The binder covered a mixed surface on its target, a bacterial HNH endonuclease. A loop there presented leucine, isoleucine and tyrosine side chains, and nearby strands supplied a serine, a lysine and a histidine. A helix bearing a tryptophan and several polar residues completed the patch, along with the end of the chain.

The target sequence: MSKSRSRGSRGDGGSWSEAEKAAVWRKGDIIAGHDPRIWRSDKCGSKIKWDQYGTLGIYGWEIDHIKPVSRGGGDELSNLQPLHWSNNRSKGDDYPHWRCAS

The starting design, a 93-residue minibinder: SREQREIEEALRGLLLAMARKGPTTLDGVAAVIAEAAREARTPAGRAWLESFLADYRALSPSDQRQWMRHLRHAAPMEARKERRWRRFGIPPR

Modelled complex:
């Protein structure tokens, strides 16, 4: 597995803008009864919290390339999703089939 | 940053402890987190693990079970990485 850039960064290794983070965040699933500006669920059903972006906290999350950069995936919003950090580690560079951590 | 590296080291320590102990109960997971916090090598790592433990204890049993699954999934992956690092003589932790 290639390690030429940090997990969760843009394809060139750069940081996402606040606008890009917000756009990706809005792709997360709404959780009934929770404020969607603060709480969302990733594709695996794991809760993520807006202010824990880029952390390894219990609700920490990252921006994931659905088609990994190592497989030619780009930075377009349609290729991005929010993932809890443990689910992102489970996914790695697997595509199109990958496993959630739990 | 230095703080981020210390937190990542603390998470690694937790995952290695999870792999060794193999807790199967929600209270067992809390005990492993607490032990990892006591054994942390840096103040930032210890503080992070203490905060992580408090957050874990505040979760519903259902969310605790999800986190037990997450930690149990990640632990053997980290144990394999640790064995590889020891083979090359690089002292990560």

Nothing here was measured in an experiment; all structures and effects on binding were predicted by computation.

In the starting design, L11 on binder helix 1 lay against target L56 and W85. From helix 3, W48 met target L56, while F52 and D55 met target I58. Helix 4 supplied the rest of the interface through D63, Q66, W67, R69, H70 and H73. Each mutant was made from the running best, initially this design, and compared with it.

The mutant L11V+Q66I ranked worse than the start. Binder L11 had rested on target L56 and W85, and Q66 on target S46. Both replacements branch at the beta carbon, which helices tend to disfavor, but the mutant could not be placed reliably on the target, so the cause remained uncertain.

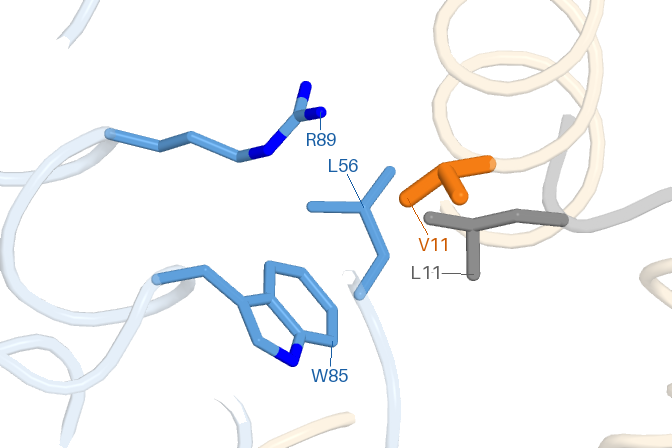
L11V beside target L56, W85 and R89, with the old side chain in gray, the new one in orange and target residues in blue. Here and below, any dashes link polar atoms that lie close in one sampled model; the text follows the consensus of the predictions, so the two can differ.

L11F+H70F also ranked lower. It enlarged the side chain facing target L56 and W85 and removed a histidine that had hydrogen-bonded to target S46 and S86. Phenylalanine cannot make those bonds, though without a trustworthy model of the complex neither edit could be singled out.

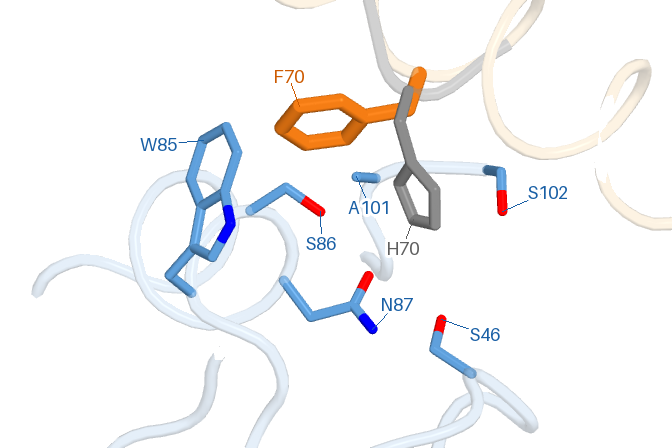
H70F, overlaid on the earlier design's pose, near target S46, W85, S86 and S102.

H73R left the ranking about where it was. The histidine had hydrogen-bonded to target S90 and the backbone of A101. Arginine instead reached the backbone of target C100 and lay against R99, another positive side chain. Elsewhere, binder I7 and W48 gained contacts with target L56 while H70 lost its serine hydrogen bonds, so gains and losses may have canceled.

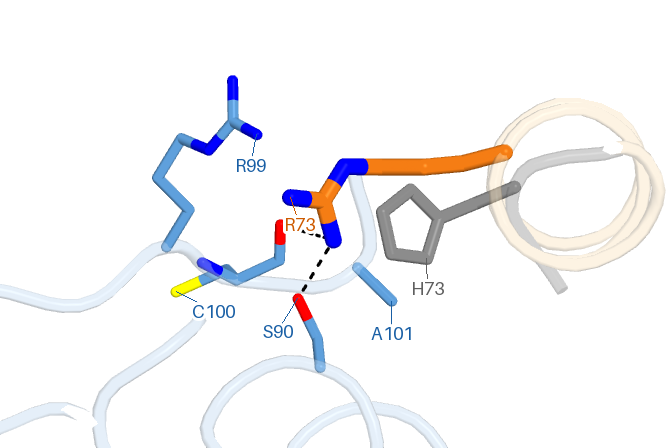
H73R with target S90, R99, C100 and A101.

W67T was predicted to strengthen binding and became the running best. The tryptophan on helix 4 had pressed against target I58, H84 and W85, whereas threonine only grazed I58. However, binder D63 now lay against target Y59, and Q66 against target K47, with a hydrogen bond to its backbone; H73 lost its bond to the backbone of target A101. The bulky ring may have kept its neighbors from settling onto the surface.

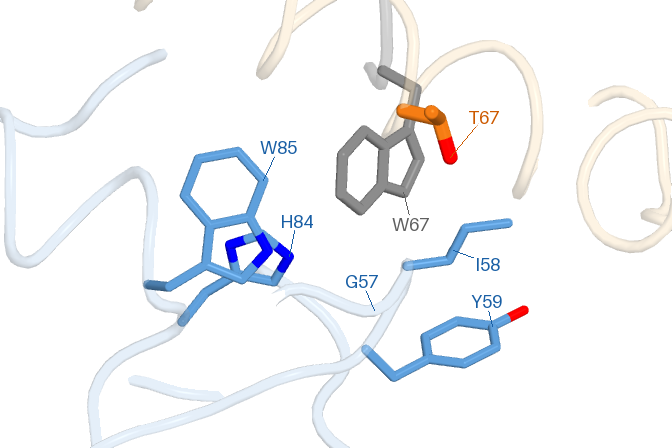
W67T among target I58, Y59, H84 and W85.

With T67 in place, H73R ranked about level with the running best. This time arginine preserved the histidine's hydrogen bond to target S90 and its contact with A101. It again sat near the positive charge of target R99, which may have offset any benefit of its longer reach.

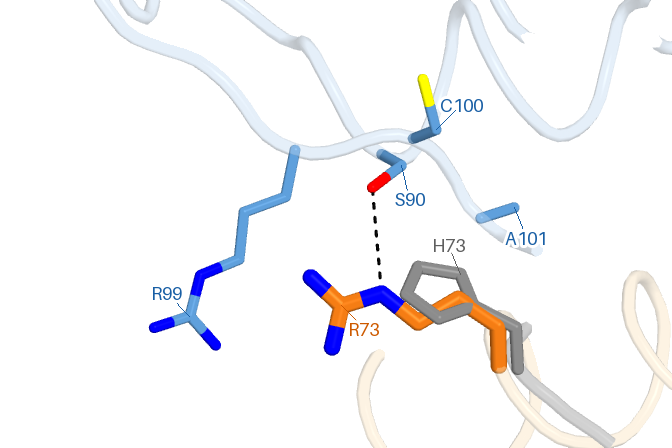
H73R near target S90 and the stretch from R99 to A101.

For L11Y+D63E, predicted affinity was far lower. Binder D63 had formed a salt bridge with target K47 and a hydrogen bond with Y59, and L11 had covered target L56 and W85. Glutamate keeps the charge but carries it farther out, and tyrosine adds bulk and a hydroxyl. Either might have spoiled the fit, but no dependable structure emerged to show which.

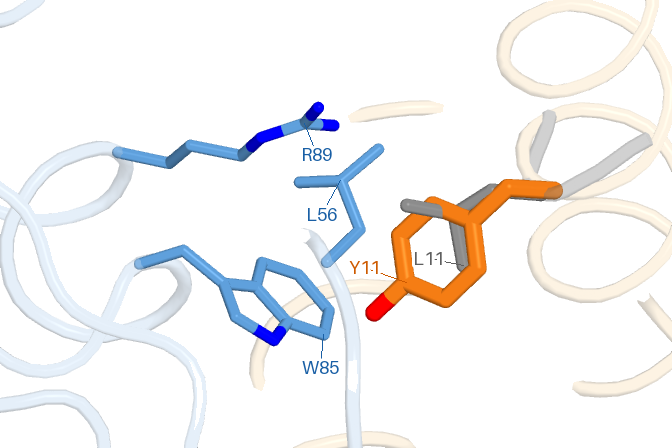
L11Y, overlaid on the earlier design's pose, with target L56, W85 and R89.

Q66K was predicted to weaken binding. Glutamine had lain along target S46 and K47, hydrogen-bonding to the K47 backbone, while lysine found no lasting partner. Binder D63 and H70 lost contacts too. A positive charge probably suited this spot poorly, with the target's own lysine so close.

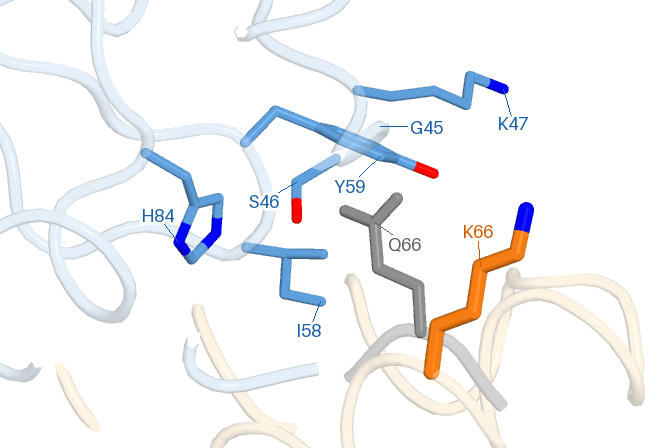
Q66K facing target G45, S46, K47 and Y59.

F52L made no appreciable difference to the ranking. Leucine on helix 3 rested against target I58 just as phenylalanine had, suggesting that this hydrophobic contact did not require an aromatic ring. The running best kept F52.

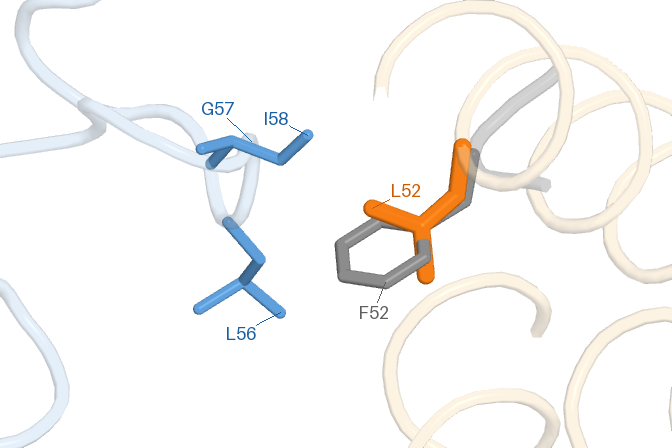
F52L beside target L56, G57 and I58.

H70Q+H73F ranked about the same as the running best. Glutamine retained the hydrogen bond to target S46 but not the one to S86. Phenylalanine gave up the bond to target S90 while lying across S90, C100 and A101. Together these helix 4 edits were tolerated, but they were not carried forward.

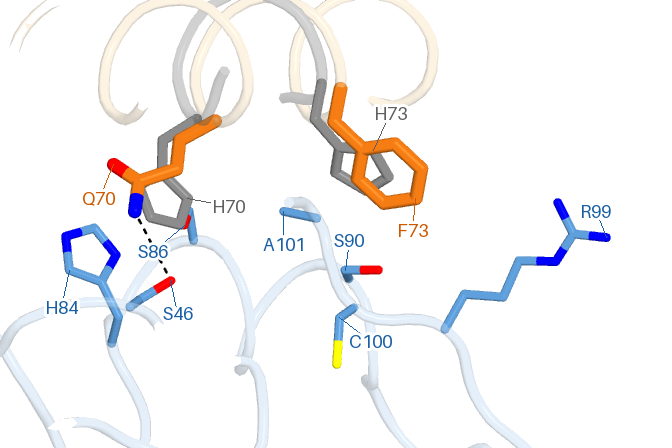
H70Q+H73F with target S46, S86, S90, C100 and A101.

L59A ranked far better and joined W67T in the running best. The leucine, in the binder loop before helix 4, had leaned on target I58 and Y59, which alanine scarcely reached. Helix 3 gained contacts in exchange: F52 met target G57, and D55 touched target I58 and hydrogen-bonded to Q52. As at position 67, trimming a side chain near target I58 seemingly let the surrounding residues fit more closely.

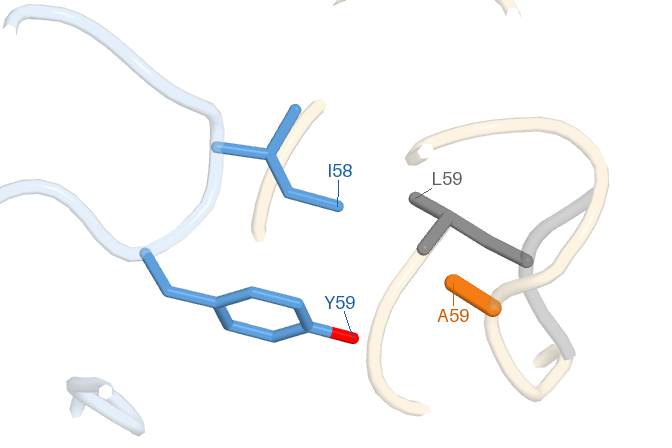
L59A next to target I58 and Y59.

With H70N, predicted affinity fell. Asparagine kept the histidine's hydrogen bonds to target S46 and S86 and added one to H84, so the local contacts did not explain the result. Farther away, binder D55 lost its bond to target Q52, R69 left target S102, and K81 approached the like charge of target R7. The shorter side chain may have shifted the binder unfavorably.

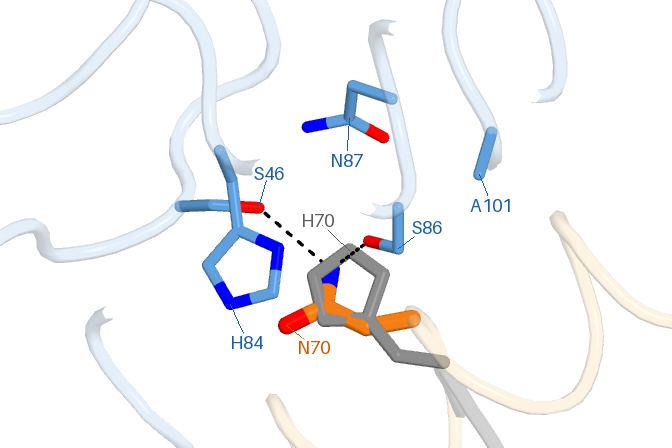
H70N among target S46, H84, S86 and N87.

Y56M+R69L produced no clear change in rank. At the end of helix 3, methionine skimmed target I58 as lightly as tyrosine had. On helix 4, leucine kept little of arginine's contact with target S102. The bond from binder D55 to target Q52 disappeared here too, suggesting that it mattered little by itself.

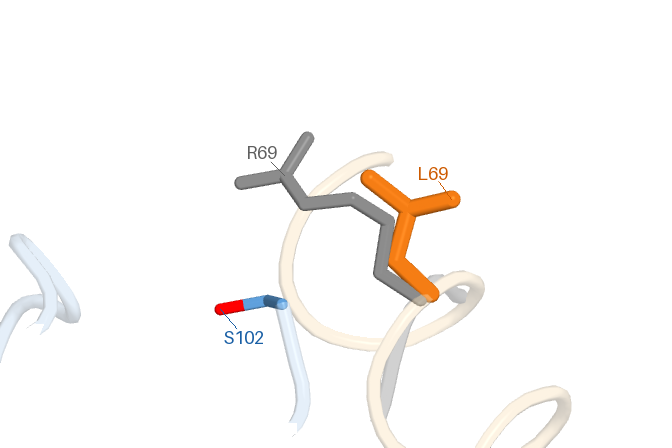
R69L beside target S102.

Predicted affinity was essentially unchanged for R69M+R93K. Methionine took over arginine's contact with target S102, so a charge at binder position 69 appeared unnecessary. At the binder's C terminus, where R93 had made no persistent contact, lysine came near the positive target R7 without an evident net cost.

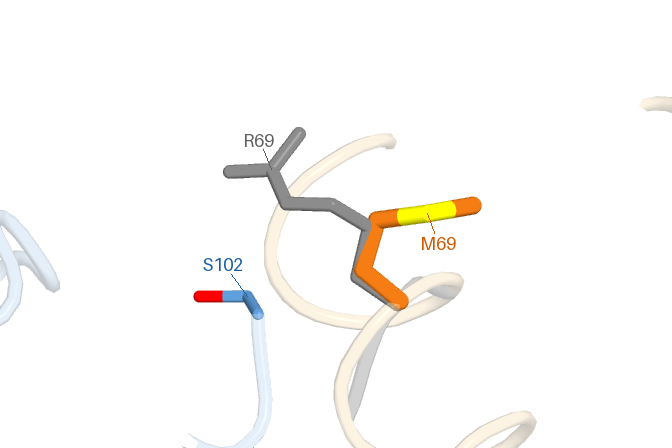
R69M with target S102.

W48F+A74L ranked higher, and both edits entered the running best. Phenylalanine on helix 3 maintained the contact with target L56. On helix 4, where alanine had had no stable partner, leucine reached target W85 and S86, and binder H70 gained contacts with target A101 and S102. New hydrophobic cover for W85 was a plausible cause, but neither edit was tested alone.

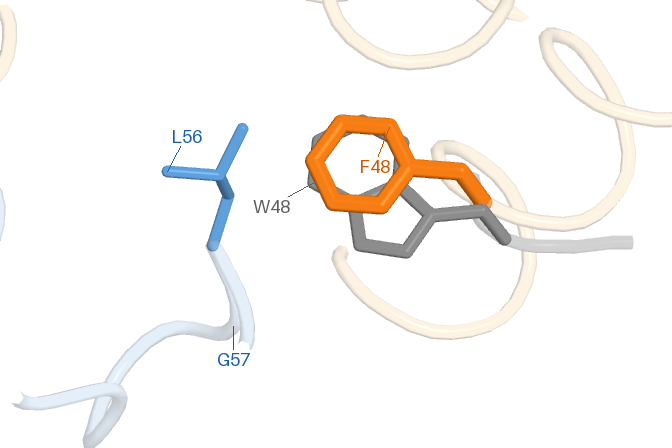
W48F next to target L56 and G57.

On this new background, H73R ranked neither better nor worse. Arginine held the hydrogen bond to target S90 and the contact with A101, and binder L74 gained a contact with target R89. Once more the arginine lay beside the like charge of target R99, and histidine stayed in the running best.

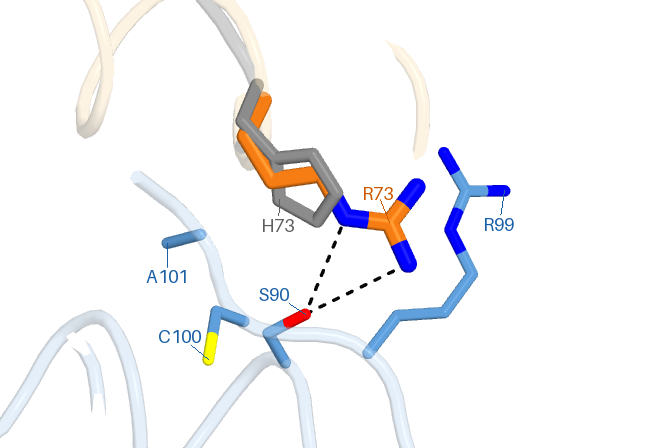
H73R alongside target S90, R99, C100 and A101.

T67I+H70E roughly matched the running best. Isoleucine made fuller contact with target I58 than threonine had. Glutamate kept the hydrogen bond to target S46, exchanged the one to S102 for one to S86, and lost contact with H84. Position 67 thus seemed to have room for a modestly larger side chain, although the edits could have offset each other.

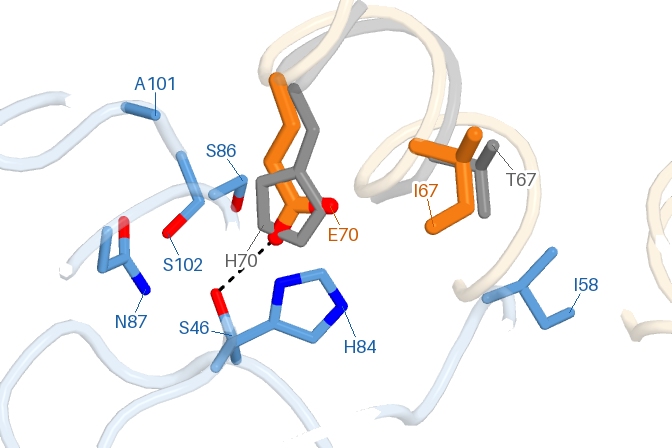
T67I+H70E with target S46, I58, H84, S86 and S102.

D63L ranked worse. Leucine still lay against target K47 and Y59, but it could form neither the salt bridge to the lysine nor the hydrogen bond to the tyrosine. Since no other contacts changed, the aspartate's value most likely came from these polar interactions.

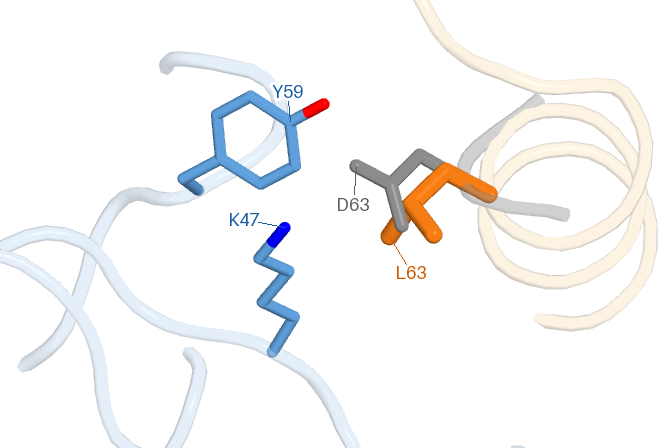
D63L facing target K47 and Y59.

Q66M had little effect on predicted affinity. Methionine lost the hydrogen bond to the target K47 backbone but stayed against S46 and K47 and also reached Y59. Set beside Q66K, this suggested that a long, uncharged side chain could serve here with or without that bond.

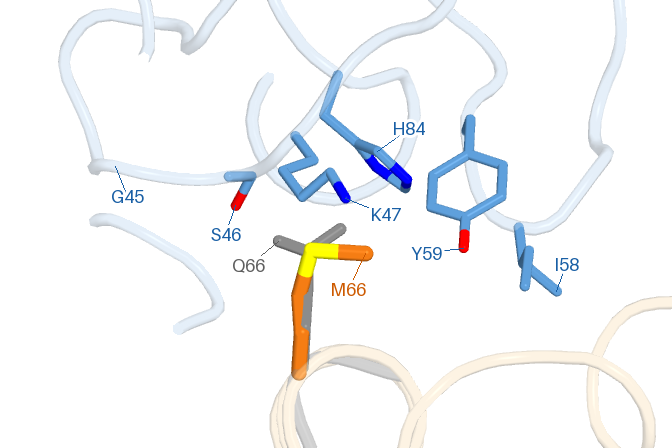
Q66M near target G45, S46, K47 and Y59.

The best design overall carried W48F+L59A+W67T+A74L. It ranked far better than the start, and its interface was modelled with confidence.

Its sequence: SREQREIEEALRGLLLAMARKGPTTLDGVAAVIAEAAREARTPAGRAFLESFLADYRAASPSDQRQTMRHLRHLAPMEARKERRWRRFGIPPR

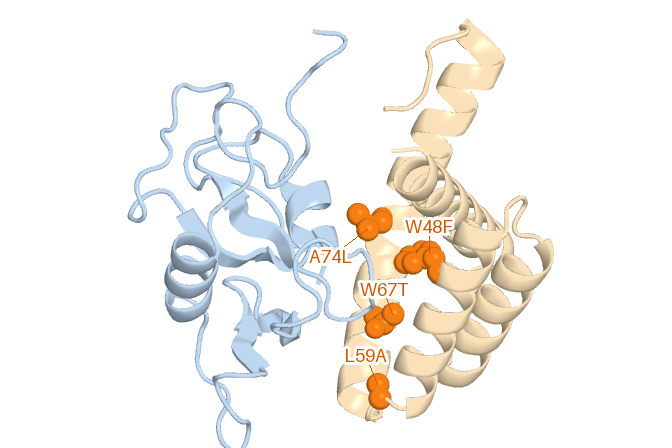
The whole final complex, with the target in pale blue, the binder in pale orange and side chains that differ from the start as orange spheres.

Taken together, the predictions favored hydrophobic contact along the target's L56 to Y59 loop and at W85, with little bulk crowding target I58. Binder F48 and F52 covered the loop, leucine serving about as well at 52, while L11 and L74 covered W85. Small side chains were preferred at binder positions 59 and 67, where alanine and threonine outranked larger residues that touched more of the target themselves.

Along helix 4, the predictions favored aspartate at 63 for target K47 and Y59, and a long neutral side chain at 66. Position 70 suited a hydrogen-bonding residue facing target S46: histidine, or, in paired edits, glutamine or glutamate. Positions 69 and 73 were more permissive, though arginine at 73, near target R99, never improved the rank. The choices to avoid were leucine at 63, lysine at 66 and asparagine at 70. Keeping L11 also looked prudent, since every mutant that replaced it ranked lower, although each carried a second edit that could have been responsible.